Shaping a minibinder against a DNA alkylation repair protein

The target is a DNA alkylation repair protein from Actinomycetota, or possibly one domain of it. Its binding site is a mostly helical surface, with nonpolar side chains bordered by charged ones.

Target sequence: MTSDGNPFSRFRRALETGNPALVTAAALELPRIALDDALRICLVLRGEDAARYERAAVGWLGRFALEARGVTIDDLRRAADALDSLPGQPVEAMERLQRLCLAHGVG

Starting binder, 84 residues: DDEEEERFRRRLARRRRAAGGAISERDARYEKRLERIIRGEDASPEQRRAVVRLLDAAFADEDDPDAPEEARRALREFIRVLRR

Predicted complex (target, then binder):
Amino acid sequence: MTSDGNPFSRFRRALETGNPALVTAAALELPRIALDDALRICLVLRGEDAARYERAAVGWLGRFALEARGVTIDDLRRAADALDSLPGQPVEAMERLQRLCLAHGVG
Amino acid sequence: DDEEEERFRRRLARRRRAAGGAISERDARYEKRLERIIRGEDASPEQRRAVVRLLDAAFADEDDPDAPEEARRALREFIRVLRR
């Protein structure tokens, strides 16, 4: 309840800009970020320094492992491989990650 | 392999207590899923350690100054171990 806008709407607009600083600031206003939105944060951060990206990616993997339905070690490997390739091949990696999410009850 | 797993479980238990005390149904489901991932399948001891390390890094405290480097190491090791 900061300023005059819905914080979720403000977060979604920040995602559309692709601006890491705006996305980070908007994300802090949210009580919880949905797993598919957290993946979009990783996408926005792919061009930042490696430490910021990798921290976000590992955080996402942990949430995927525990929040998605029926995730196995092999599913986690596939997700990790896709996240490892995301900075260089963002379209293909996001498609793979989104397919994994749908297969396991996310989004 | 027991020390890393116990550290992760203690960290998870602390987060549950900080979030409101009682074990919730969601938290119980997370514990069951953790057991399935770590002890399920025919994962080797090395693969299990890599998974535990990754999950521990994923739930590191937000203000931990070592968290970025731990995440990097855990991710690299996980990919290395699981590609075999």

Target V58, L66, I73, L76 and A80 supply nonpolar surface, while target E54, R55, E67, R77 and D84 carry charge. The binder faces them mainly with its second, third and fourth helices. All structures and binding outcomes here are computed predictions, not measurements.

Each candidate is made from, and compared with, the best design so far, called the reference. Residues belong to the binder unless marked as the target's.

1. The first candidate is I37L+A43L+E62D. I37 in helix 2 rests on target A65; in the loops, A43 grazes target I73 and E62 has no lasting contact. Predicted binding improves, and this becomes the reference. L37 now lies against target T72 and I73, and L43 also meets target I73, while D62 stays free. Better burial of that isoleucine plausibly outweighs the loss of R36's hydrogen bond to the target V71 backbone and R83's salt bridges to target D81 and D84, though no single swap can take the credit.

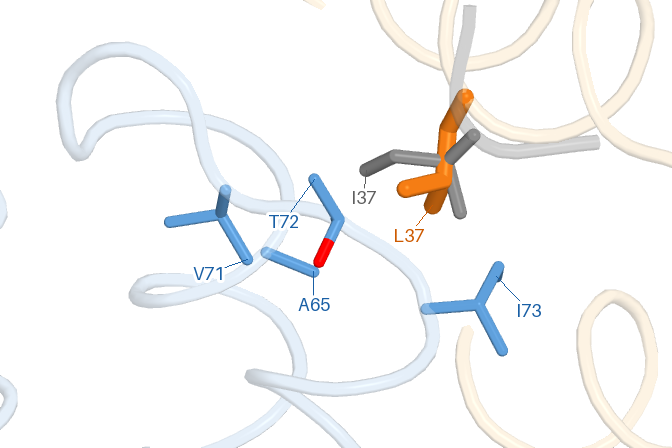
I37L beside target A65, V71, T72 and I73, with the old side chain gray, the new one orange and target residues blue. Dashes in these pictures mark polar contacts in a single prediction; the text counts only contacts that most of the models share.

2. L37R puts a charge in place of the leucine covering target T72 and I73. The variant is predicted to associate far less readily than the reference. R37 still touches target I73 and hydrogen-bonds to the target V71 backbone, but Y30 loses its hydrogen bond to target E67. The new bond probably cannot repay the cost of drawing a charged group out of water.

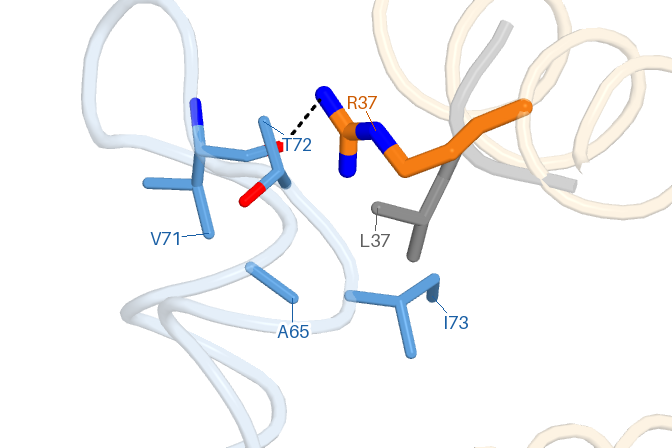
L37R with target A65, V71, T72 and I73.

3. G40A+F59Y+A71S alters G40, which has no regular partner, F59, which lies on target G62, R63 and L66, and A71, which meets target R55 and V58. Computed binding strength stays about the same, and the swaps are not kept. A40 brushes target I73, S71 keeps alanine's partners, and Y59 leaves target R63 while hydrogen-bonding to the target G62 backbone. The effects may be small or may cancel.

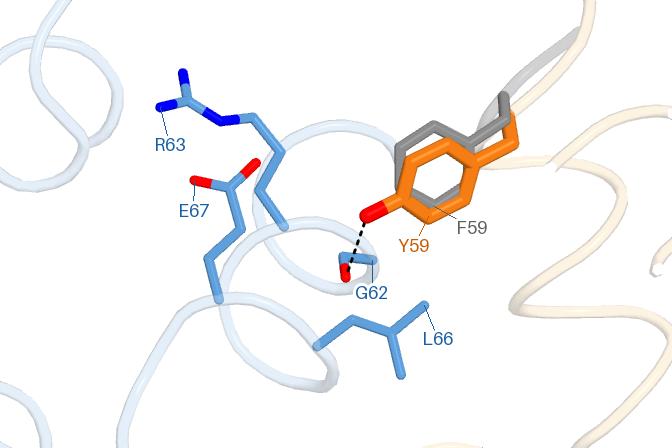
F59Y among target G62, R63, L66 and E67.

4. A71S alone adds a hydroxyl to the helix 4 alanine facing target R55 and V58. With it in place, the modelled target is engaged about as well as by the reference, which stands. Serine keeps the same contacts, probably because it is nearly as small. A salt bridge appears between R76 and target D84 without evident benefit.

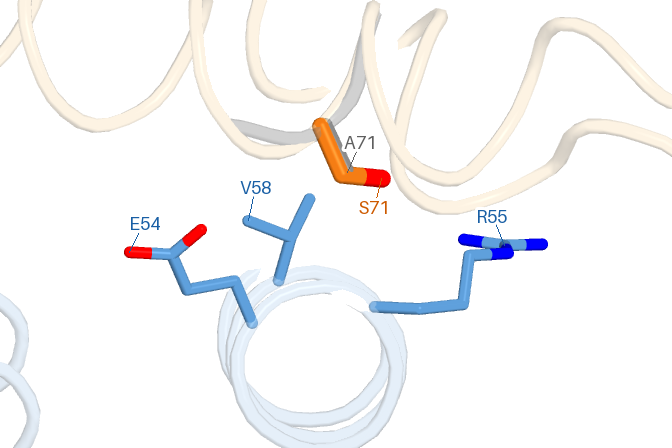
A71S near target E54, R55 and V58.

5. In F8V+A71V+L75V, valine replaces F8 of helix 1, which grazes target L66, and A71 and L75, which both lean on target V58. The complex is predicted to hold far less tightly than the reference. No reliable arrangement emerges, so new contacts cannot be read. Valine branches close to the backbone and suits helices poorly; it might also crowd position 71 and leave a gap at 75.

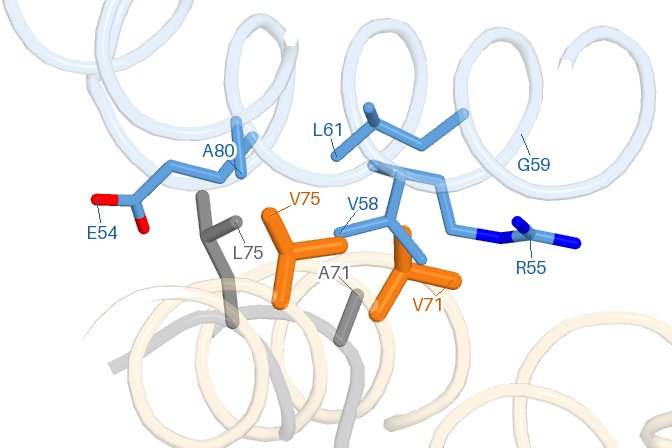
L75V and A71V laid onto the reference pose, with target R55, V58, L61 and A80.

6. L37A trims the leucine on target T72 and I73 to a methyl group. Predicted binding is severely impaired. A37 hardly reaches target I73, Y30 lets go of target E67, and gains elsewhere, including a D62 salt bridge to target R55, do not compensate. Read alongside L37R, this suggests that the position needs both bulk and nonpolar character.

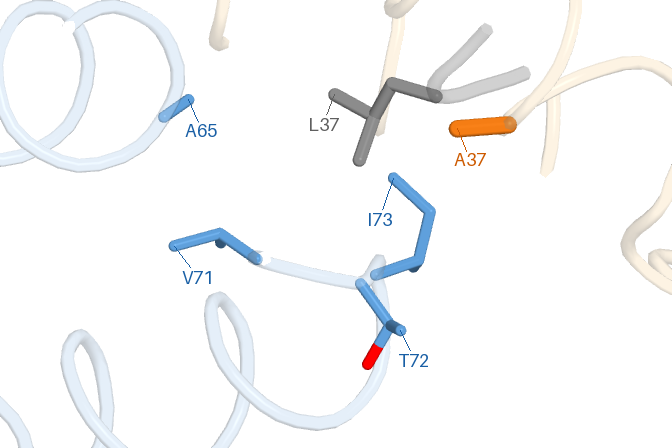
L37A facing target A65, V71, T72 and I73.

7. F78W enlarges the helix 4 ring seated on target L76, R77 and A80. This candidate is expected to associate much less readily than the reference. W78 reaches target I73 instead of target A80, while V51 loses target I73 and L37 loses target T72. The larger ring seems to disturb packing that its neighbors were providing.

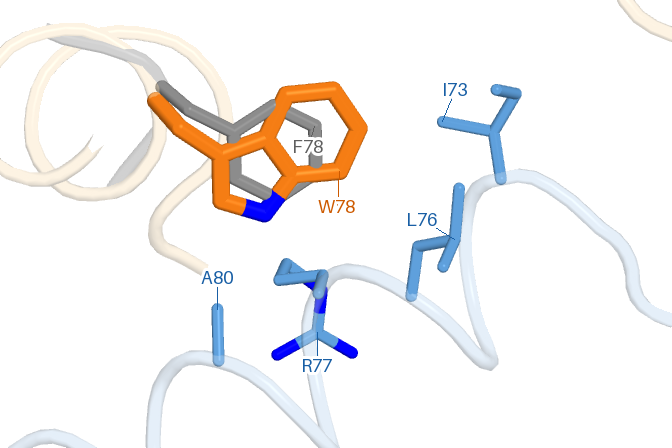
F78W among target I73, L76, R77 and A80.

8. G40A, now alone, changes a helix 2 glycine with no lasting target contact. Predicted binding strength persists at about the same level, and the reference is retained. A40 finds no steady partner either. Alanine generally favors a helix more than glycine does, but no advantage shows here.

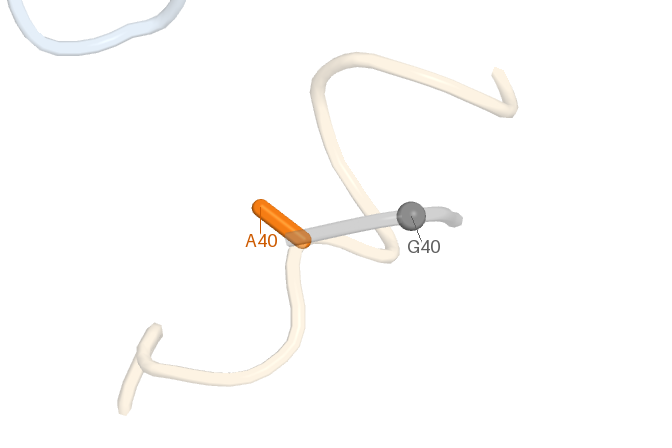
G40A, with no target residue near enough to draw.

9. E41K+A58R+R84Y changes loop residue E41 on target I73, A58 of helix 3 on target V58, and the terminal R84, which skims target R77. The target is engaged far worse in the prediction, and the binder cannot be placed with confidence. A long, charged arginine in alanine's space is a plausible cause, although the other swaps may contribute.

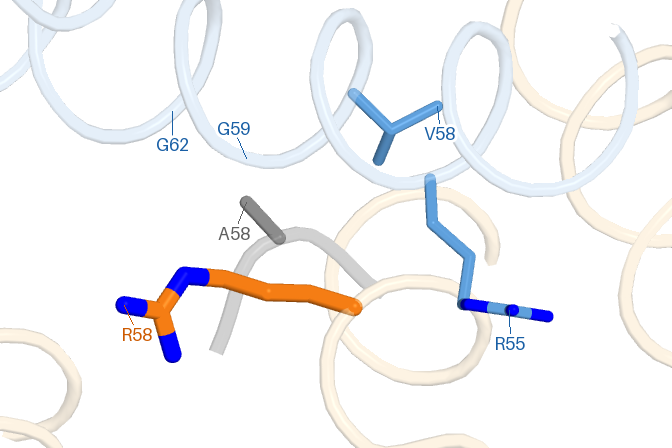
A58R with target R55, V58, G59 and G62.

10. L43V+A57E+F59L replaces L43 on target I73, A57, whose backbone hydrogen-bonds to target R55, and F59 on target G62, R63 and L66. The modelled complex binds far less tightly than the reference, and its geometry is uncertain. Valine may cover target I73 less fully, or the new charge may fit badly, but these possibilities cannot be separated.

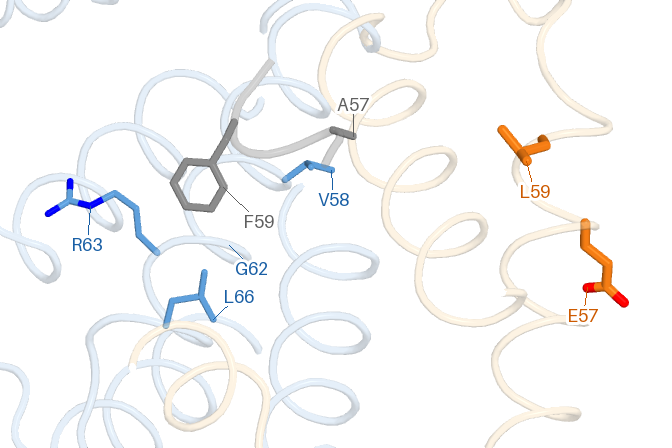
F59L and A57E laid onto the reference pose, with target V58, G62, R63 and L66.

11. The binder is changed by E41T+A58F+A71Y. E41 touches target I73, and both alanines sit against target V58. What follows is a large loss of predicted binding, with no trustworthy placement. Alanines let helices approach closely, so aromatic rings here could hold the proteins apart, though neither is tested alone.

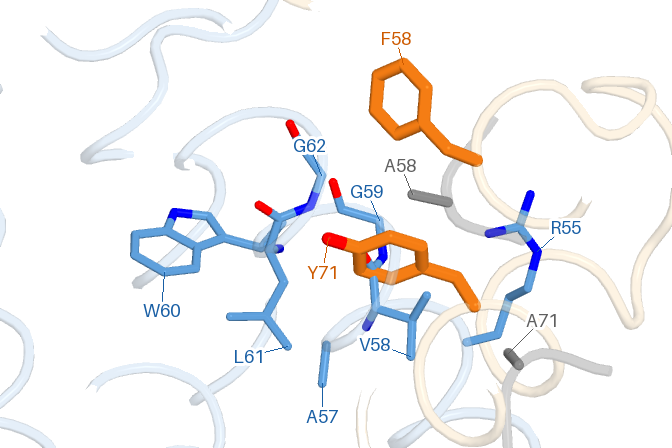
A71Y and A58F laid onto the reference pose, with target R55, V58, G59 and G62.

12. P68R replaces a helix 4 proline that only brushes target A51 and R55. The variant is predicted to associate far less readily, and no dependable complex emerges. Such light contacts do not explain the loss. Proline's rigid backbone may help set the shape of the helix's start.

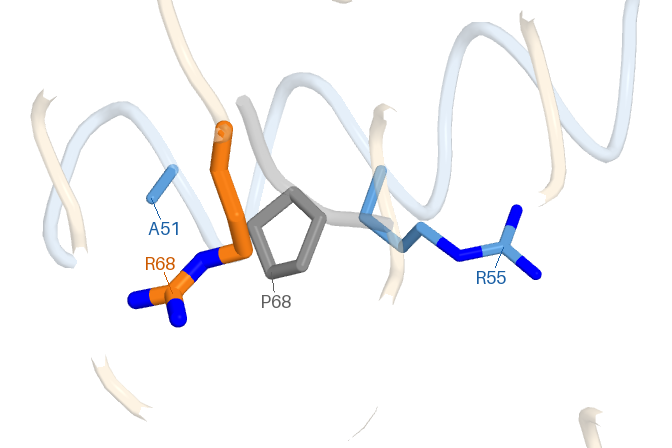
P68R laid onto the reference pose, near target A51 and R55.

13. F59I removes the helix 3 ring lying across target G62, R63 and L66. Computed binding strength is roughly unchanged, so the reference stays. I59 makes no persistent contact, but D62 pairs with target R55, and R26 no longer sits near the like-charged target R32. Either the ring contributes little or better electrostatics offset its loss.

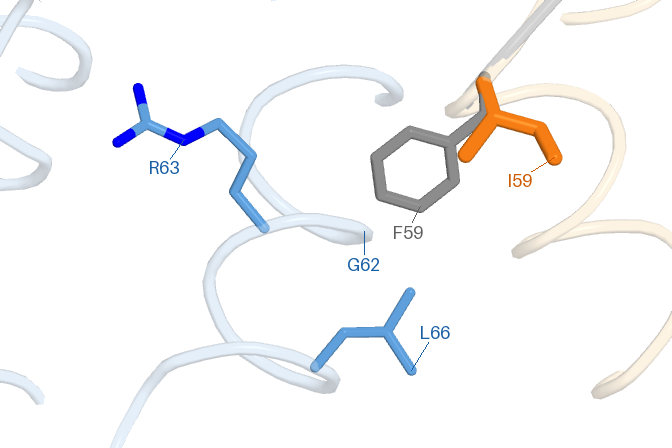
F59I beside target G62, R63 and L66.

14. R33A+L37T+L55N changes R33, which hydrogen-bonds to the backbone of target L66 and A68, L37 on target T72 and I73, and L55 on target G62 and L66. Predicted engagement is far worse than with the reference, and the binder's position is unresolved. Alanine cannot make arginine's side-chain hydrogen bonds, and both leucines give way to smaller, polar residues; any of these could be responsible.

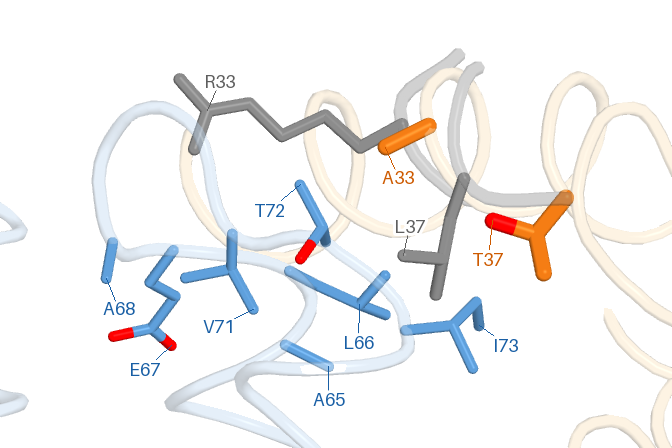
L37T and R33A laid onto the reference pose, with target L66, A68, T72 and I73.

15. R83F replaces an arginine near the binder's end that lightly touches target R77. The complex is expected to bind much less tightly than the reference. F83 does settle against target R77 and D81, so lost contact is not the explanation. A nonpolar ring may screen these charges from water while offering them no partner.

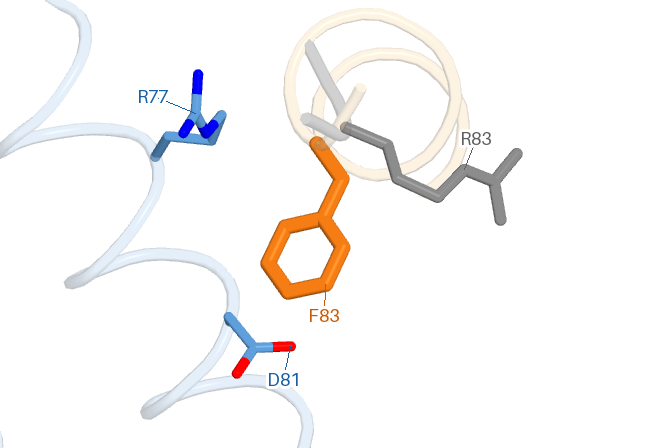
R83F with target R77 and D81.

16. R72P puts proline into helix 4, where arginine rests against target E54. Predicted binding is impaired, though less severely than in the previous candidate. P72 touches target A51 and E54, and L75 also reaches target E54. The likely cost lies in the backbone, since proline lacks the amide hydrogen used in helical hydrogen bonds.

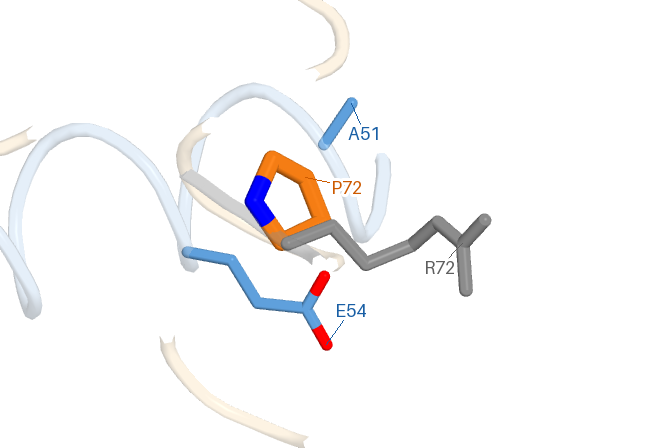
R72P near target A51 and E54.

17. V52L lengthens a helix 3 side chain with no regular target contact. Predicted binding strength grows, and this candidate becomes the reference. L52 also stays off the target, but F8 now rests on target L66. The effect is probably indirect: leucine suits helices better than valine and may adjust the binder's internal packing.

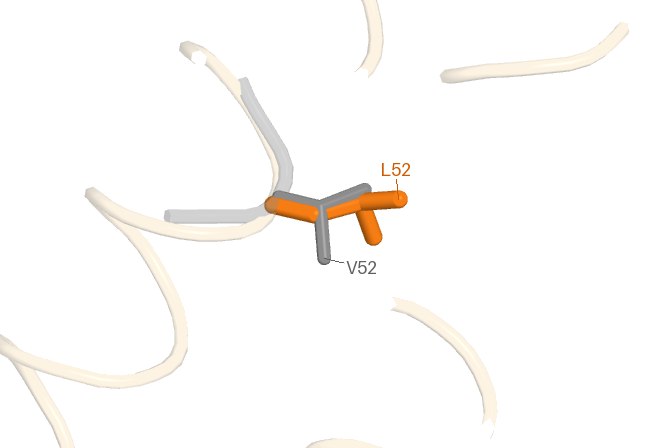
V52L, with no target residue close enough to show.

18. F59Y+A67V+A71S alters F59 on target G62, R63 and L66, A67 on target R55, and A71 on target R55 and V58. The variant is predicted to associate far less readily than the new reference. Y59 keeps only target L66, V67 scarcely meets target R55, and S71 loses target V58. Because F59Y and A71S are tolerated in candidate 3, suspicion falls on A67V, but the backgrounds differ and it is never isolated.

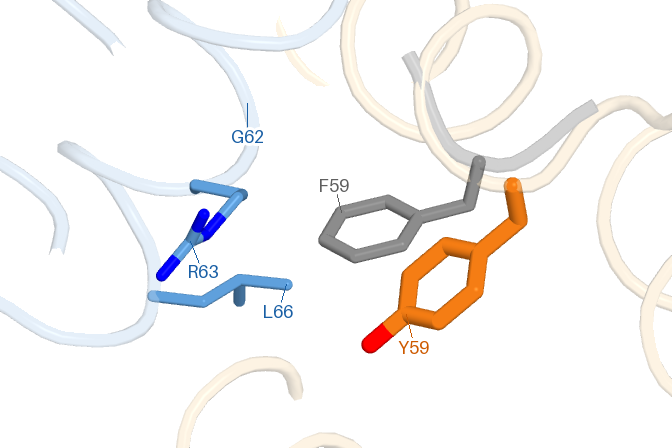
F59Y with target G62, R63 and L66.

The best design overall is candidate 17, which carries I37L+A43L+V52L+E62D. It is predicted to bind better than the starting design, with a confidently modelled interface.

Final sequence: DDEEEERFRRRLARRRRAAGGAISERDARYEKRLERLIRGEDLSPEQRRAVLRLLDAAFADDDDPDAPEEARRALREFIRVLRR

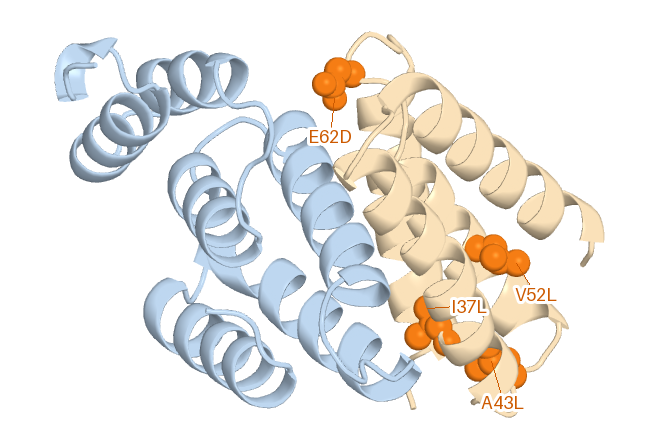
The final complex, with the target pale blue, the binder pale orange and side chains that differ from the start as orange spheres.

The predictions favor a binder that surrounds target I73 with medium-sized nonpolar side chains: L37, L43, V51 and L82. The evidence is clearest at position 37, where leucine does far better than arginine or alanine. Nearby, phenylalanine is preferred to tryptophan at 78. Facing target R55 and V58, small residues appear best at 58, 67 and 71, with serine tolerated at 71, although the case against larger ones rests on combined swaps. Y30 and R33 add packing and hydrogen bonds around target L66 and E67, while position 59 can do without its ring.

The predictions also favor leucine at 52 and proline at 68, which probably act through the binder's shape. Salt bridges from D62 to target R55 and from R76 to target D84 appear in the final model, but gaining them does not reliably improve a candidate. The changes to avoid are charge or lost bulk at 37, probable crowding near target V58, proline at 72, and phenylalanine at 83 on the site's charged rim.